Biochemist: The target is a STAS domain-containing protein from Flavobacterium, possibly just one domain of it.

Target sequence: MAIQITYNGGVYEINGLLNSQNGESLKNHFETLMIHSNAMVLSLNKVLDIDCNAANILSDLHKKADLCDILFYIIGRENKKVQELFNVLNYHDILL

Starting minibinder, 92 residues: NKRKLSDEDVQALINAFMSQSSPDYVGKKMASIIKRIPKKEIDLEALAKILNKLKKKYSEEELIGKIKEYIGDDDEEAKEVLEELKKLLEKN

Modelled complex:
Amino acid sequence: MAIQITYNGGVYEINGLLNSQNGESLKNHFETLMIHSNAMVLSLNKVLDIDCNAANILSDLHKKADLCDILFYIIGRENKKVQELFNVLNYHDILL
Amino acid sequence: NKRKLSDEDVQALINAFMSQSSPDYVGKKMASIIKRIPKKEIDLEALAKILNKLKKKYSEEELIGKIKEYIGDDDEEAKEVLEELKKLLEKN
Repeated sequence: MAIQITYNGGVYEINGLLNSQNGESLKNHFETLMIHSNAMVLSLNKVLDIDCNAANILSDLHKKADLCDILFYIIGRENKKVQELFNVLNYHDILL
Repeated sequence: NKRKLSDEDVQALINAFMSQSSPDYVGKKMASIIKRIPKKEIDLEALAKILNKLKKKYSEEELIGKIKEYIGDDDEEAKEVLEELKKLLEKN
């Protein structure tokens, strides 16, 4: 099932199943966008499912944003699957 | 070039913070921005625009209180930034 990214009000909304197959491509996409940005916001609220590999990829992206001094935020605390997985992985501080 | 936030950056941050149900997380993240960016590089006008929108969902007093709490007492530069932000909010 394909992942979709929509851009609304400055927020990149991610839809679909987020896994290792599409997570690396998503990371490369946002890393390229970060070169020209001072802030970036992703939303996982519409993600249908997420696995550990994808969560790790998002954590790596967050770390890279910090190294580049980019204000980077991931919305996802209202998505129960995202919240539960990030809590298990000790990534809850990454989520807004 | 300085660390100016574009209109899209401001809107993205407004939407991100408006999606929260509690001012605690918003206050924590706003304080982090204030402490992380040097005072002379920070885009105070952009932050004031963000706060002006957020006060429609959260009490201004509560937001400022949470930001102050997360800044702490021993970061004089961040406290100065917060005071300048408060002045900008009063002018609007």

Where is the site?

Structural biologist: It spans target strand residues including A39, V41, L71, Y73 and I75, along with loop residues such as G9, N38, D69 and L96. The binder meets it with two helices and nearby loops. Every structure and binding outcome here is a computational prediction, not a measurement.

Biochemist: What does R3->F do in the binder?

Structural biologist: R3, in the opening loop, lies against target D69 and hydrogen-bonds to its backbone. The variant ranks far lower. It has no reliable placement, perhaps because phenylalanine cannot supply that bond.

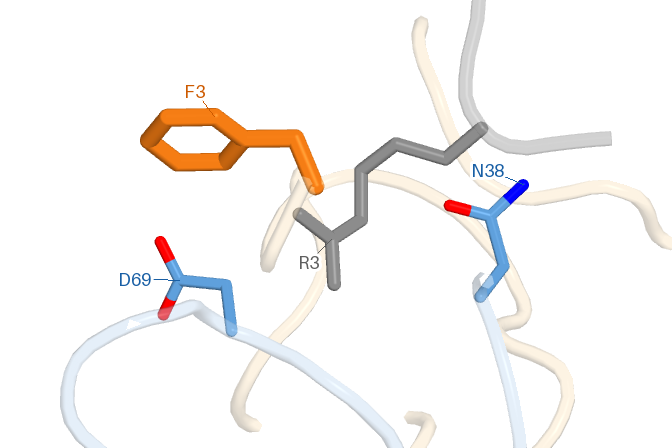
R3->F overlaid on the earlier pose, with the old side chain gray, the new one orange, and target N38 and D69 blue. Dashes in these pictures mark polar contacts in a single prediction; the discussion ignores those that don't recur across predictions.

Biochemist: And L13->M, F17->Y and K28->M together?

Structural biologist: In helix 1, L13 touches target A39 and Y73, and F17 touches target Y73 and L96. K28, in helix 2, has no lasting partner. This ranks far lower, with uncertain docking. Reshaping two hydrophobic contacts may spoil the fit.

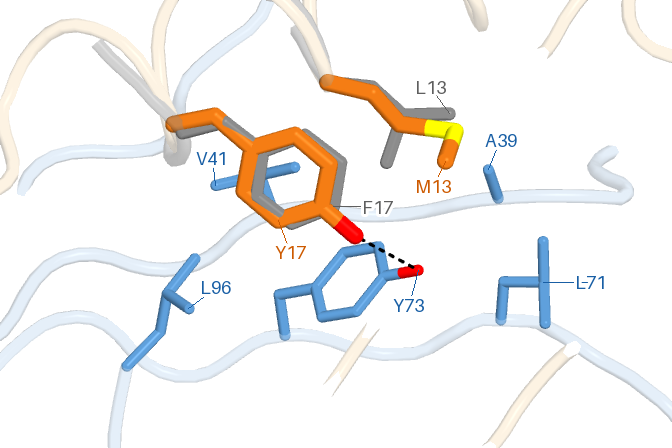
L13->M and F17->Y near target A39, Y73 and L96.

Biochemist: What about L13->S, F17->M and K28->S?

Structural biologist: The same contacts are at stake, and the result again ranks far lower. No dependable pose emerges. Small, polar serine may leave target Y73 poorly covered, though its effect isn't isolated.

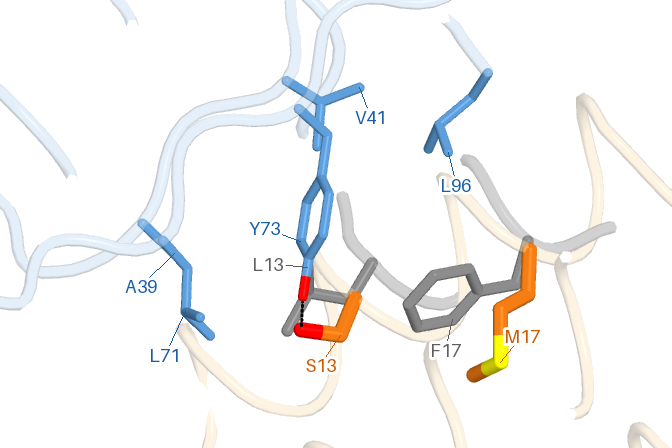
L13->S and F17->M beside target A39, Y73 and L96.

Biochemist: Suppose we combine L13->Y, A16->L and K28->D?

Structural biologist: Alongside positions 13 and 28, this alters A16, which nestles against target V41 and I75. It ranks far lower and lacks a clear placement. The larger side chains plausibly crowd helix 1 off the strands.

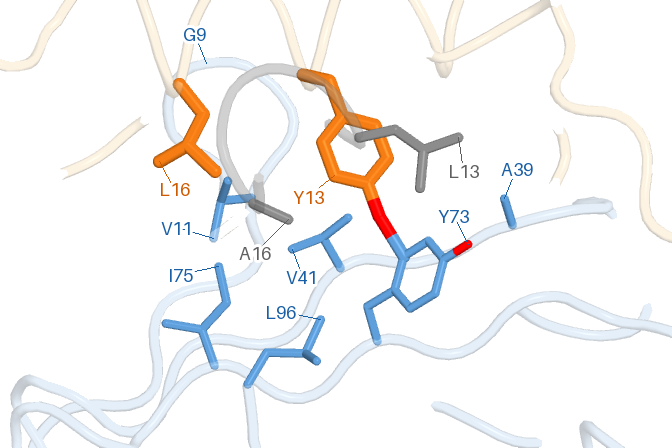
L13->Y and A16->L with target A39, V41, Y73 and I75.

Biochemist: How do R3->Y, F17->L and K28->F fare?

Structural biologist: R3 meets target D69, F17 meets target Y73 and L96, and K28 has no stable contact. The trio ranks far lower, leaving no trustworthy contacts to explain why.

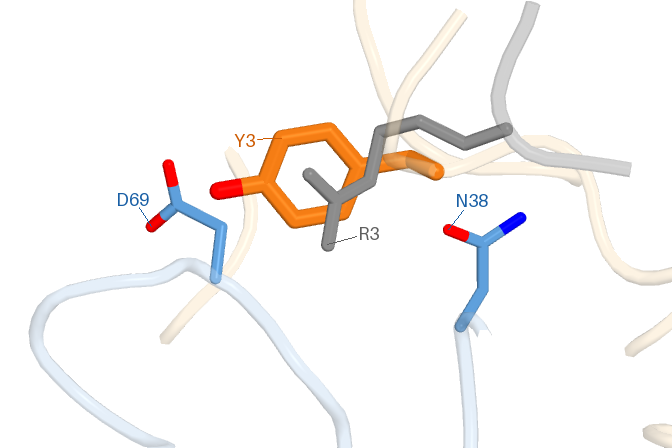
R3->Y near target N38 and D69.

Biochemist: And F17->L with Y25->Q and R36->L?

Structural biologist: Besides F17, this alters two helix 2 residues. Y25 rests against and hydrogen-bonds to target R77, while R36 forms a salt bridge with target D66 and bonds to the target's I70 backbone. The variant ranks far lower. Its pose is unresolved, possibly because several anchors go at once.

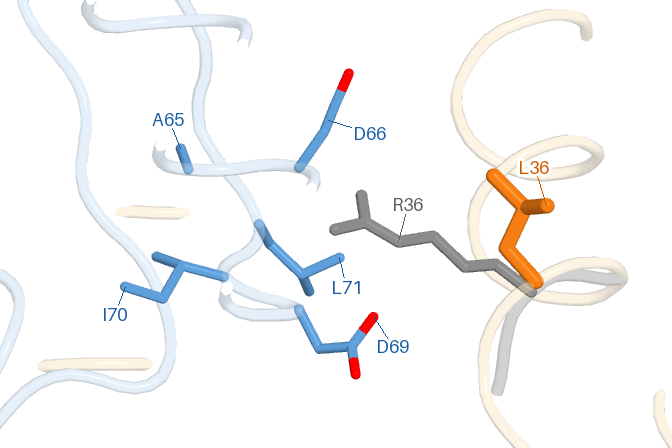
R36->L overlaid on the earlier pose, near target D66 and I70.

Biochemist: What happens with D9->Y?

Structural biologist: D9, in helix 1, touches target A39. Tyrosine ranks far lower. Docking is uncertain, and the ring may be too bulky here.

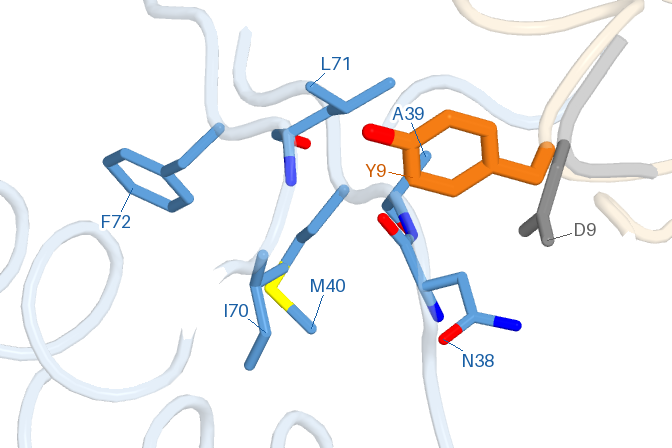
D9->Y overlaid on the earlier pose, near target N38 and A39.

Biochemist: And F17->L alone?

Structural biologist: Replacing the ring that meets target Y73 and L96 is enough to rank far lower. The binder has no convincing pose, suggesting that leucine cannot replace that broad aromatic surface.

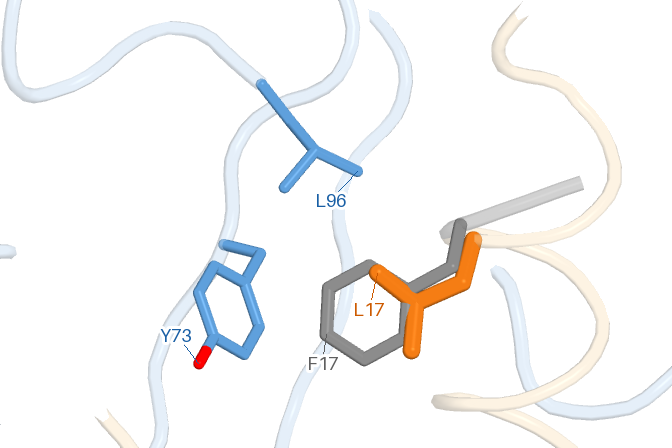
F17->L beside target Y73 and L96.

Biochemist: What about D9->E?

Structural biologist: Aspartate's only partner is target A39. This variant ranks higher and becomes the incumbent, the design that further changes build on. E9 keeps that contact, leans against target N38 and hydrogen-bonds to its backbone. The extra methylene probably supplies the reach.

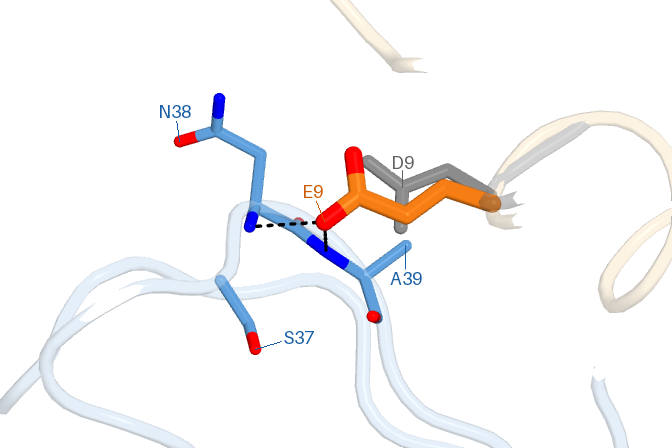
D9->E with target S37, N38 and A39.

Biochemist: From there, E9->D, R36->H and I42->L?

Structural biologist: E9 engages target N38 and A39, R36 pairs with target D66, and the binder's loop residue I42 has no regular partner. The combination ranks far lower. D9 retains only target A39, while H36 and L42 make no lasting contact. Losing two polar links probably outweighs the gains: L5 against target L71, and K29 bonding to the target's D93 backbone.

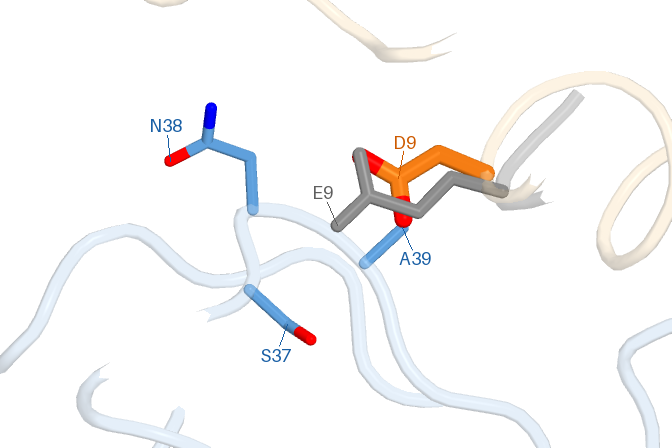
E9->D with target S37, N38 and A39.

Biochemist: How does K29->R compare?

Structural biologist: K29, in helix 2, touches target L96 in the incumbent. The ranking is about level, so lysine stays. Arginine keeps that contact, probably through its similarly long chain. Binder Q20 and Y25 lose hydrogen bonds to the target's tail, and Y25 its packing there, at little apparent cost.

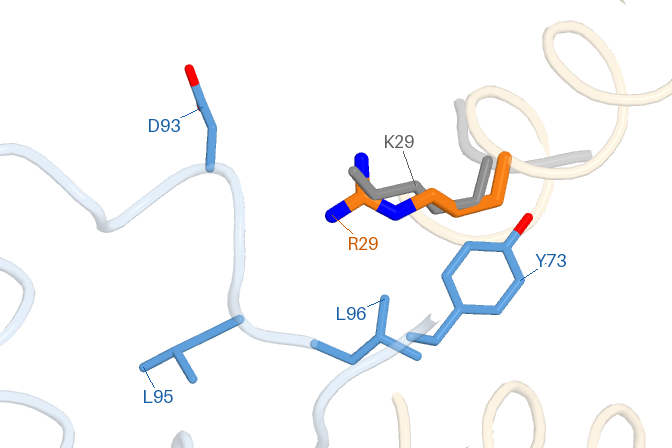
K29->R near target Y73, L95 and L96.

Biochemist: What does R3->F do with E9 present?

Structural biologist: Here R3 has a salt bridge to target D69 as well as its earlier contacts. The variant ranks about the same and isn't kept. F3 settles against target N38 and L71. Perhaps E9 secures this region enough for packing to substitute for arginine's bonds, so a change's cost depends on its background.

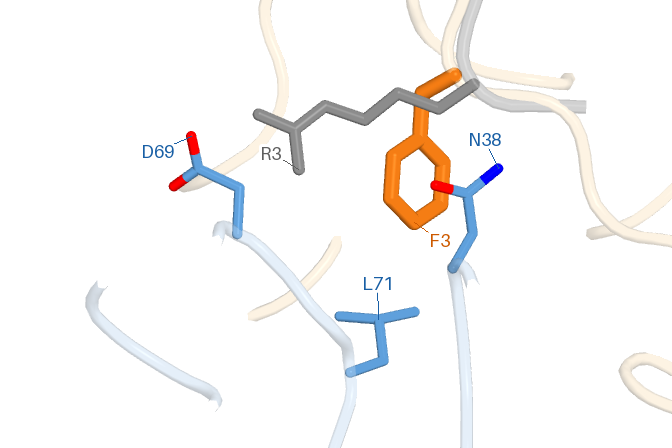
R3->F with target N38, D69 and L71.

Biochemist: And F17->L in this background?

Structural biologist: F17 still contacts target Y73 and L96. Leucine ranks lower. It only grazes target L96, apparently too small to reach across both partners.

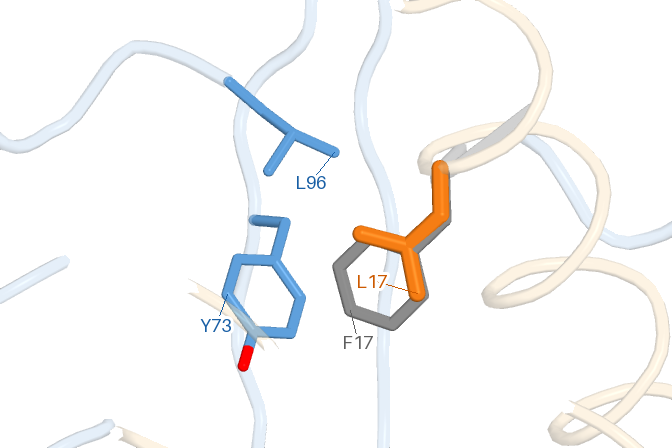
F17->L near target Y73 and L96.

Biochemist: What about F17->H?

Structural biologist: With the same two contacts in play, histidine ranks far lower. It touches and hydrogen-bonds to target Y73 but misses target L96. Helix 2 gains contacts, including a salt bridge from K28 to target D93, while binder R3 and Y25 lose hydrogen bonds. A polar ring seems ill suited to this hydrophobic spot.

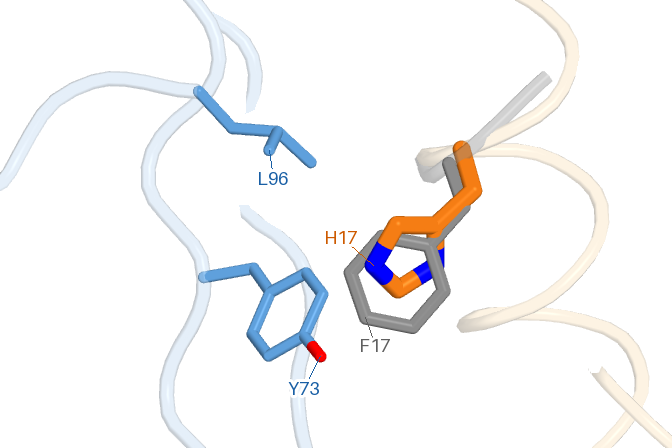
F17->H beside target Y73 and L96.

Biochemist: How about E8->N, A12->G and S19->T?

Structural biologist: All lie in helix 1. E8 skims target Y7 and G10, A12 sits against target G10 and V41, and S19 brushes target I75 and E78. The variant ranks higher, and all three changes enter the incumbent. N8 now rests against target Y7, T19 against target I75, and G12 makes a backbone-to-backbone hydrogen bond with target G9. E9's packing with target N38 and Q20's bond to target L96 disappear. Glycine may allow a closer approach while threonine's methyl adds packing, but no single change can take the credit.

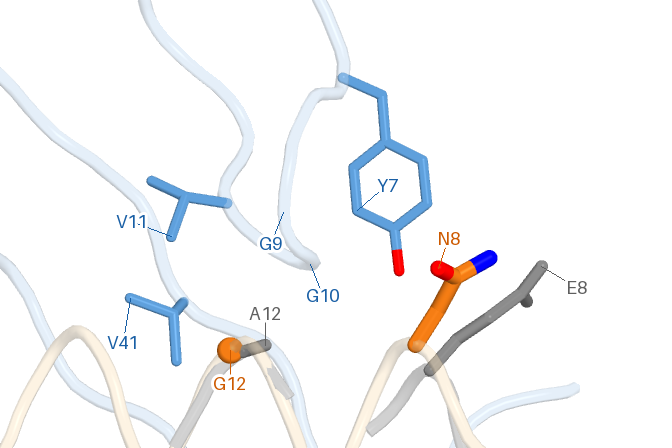
A12->G and E8->N with target Y7, G9, G10 and V41.

Biochemist: And Y25->Q by itself?

Structural biologist: Y25 now lies against target L96. Glutamine ranks higher, giving a new incumbent. Q25 only just reaches target R77, while binder L13 gains contact with target L71. Removing the ring may let the binder seat better, as glutamine's own contact explains little.

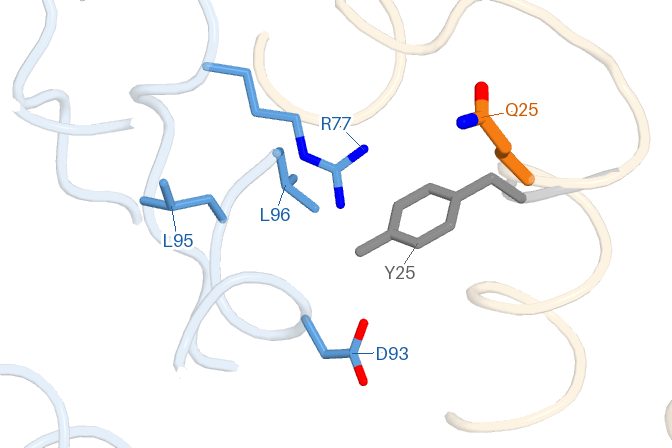
Y25->Q near target R77 and L96.

Biochemist: What follows from R3->K, N8->F and E9->Y?

Structural biologist: R3 pairs with target D69, N8 touches target Y7, and E9 engages target N38 and A39. This ranks far lower, without a credible pose. Tyrosine at position 9 is again a suspect, though the other changes may contribute.

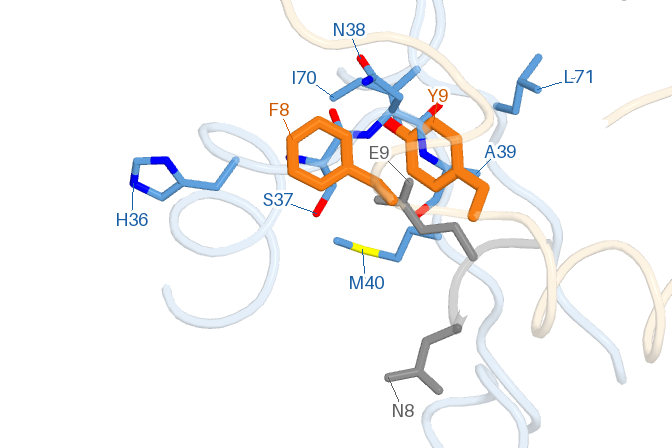
E9->Y and N8->F overlaid on the earlier pose, near target N38 and A39.

Biochemist: What about K4->E?

Structural biologist: K4, in the opening loop, hydrogen-bonds through its backbone to target N38. The ranking is essentially unchanged, and the incumbent stays. E4 keeps the bond, which probably explains why reversing the charge matters little.

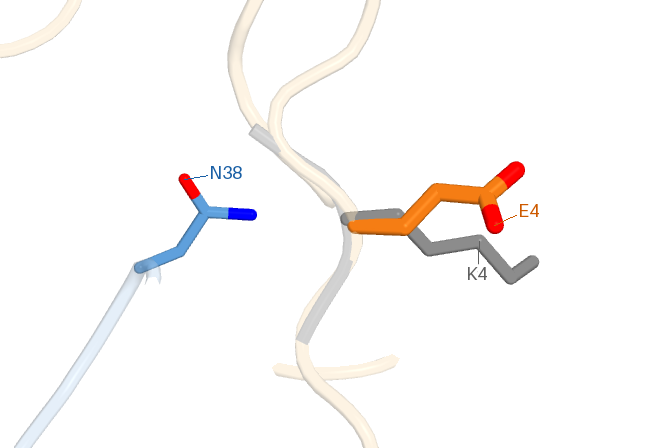
K4->E beside target N38.

Biochemist: And K4->M?

Structural biologist: Starting from that same backbone bond, methionine ranks far lower. The binder adopts a different pose, with M4 against target R77 and E78. A hydrophobic side chain here may encourage a competing arrangement that charged ones do not.

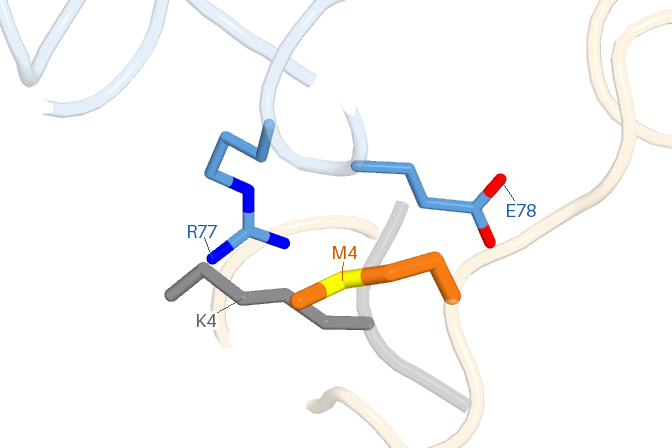
K4->M near target R77 and E78, with the old binder overlaid on the new pose.

Biochemist: Which design is best overall?

Structural biologist: The one carrying E8->N, D9->E, A12->G, S19->T and Y25->Q. It ranks far higher than the start, with a confidently predicted interface.

Final sequence: NKRKLSDNEVQGLINAFMTQSSPDQVGKKMASIIKRIPKKEIDLEALAKILNKLKKKYSEEELIGKIKEYIGDDDEEAKEVLEELKKLLEKN

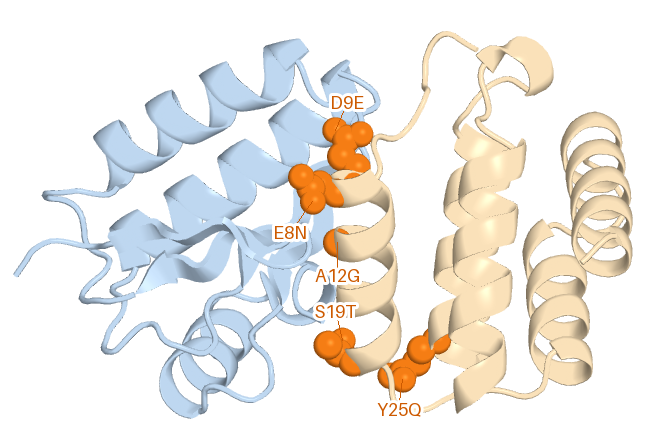
The final complex, with the target pale blue, the binder pale orange, and side chains that differ from the start as orange spheres.

Biochemist: So what does this target want from a binder?

Structural biologist: The predictions favor a hydrophobic helix face, with binder L13, a small A16 and an aromatic F17 covering target A39, V41, L71, Y73 and I75. Binder K29 and I33 add packing from helix 2. Polar links surround this core: E9 reaches the target's N38 backbone, N15 the target's G9 backbone, and R3 and R36 pair with target D69 and D66, respectively. The predictions also favor binder N8, G12 and T19 as a set and, with those present, glutamine over tyrosine at 25.

They disfavor leucine or histidine at binder position 17, tyrosine at 9 and methionine at 4. Phenylalanine at 3 is tolerated with E9 but not with D9. Replacing binder L13, A16 or R36 also looks risky, though that evidence comes only from combined changes.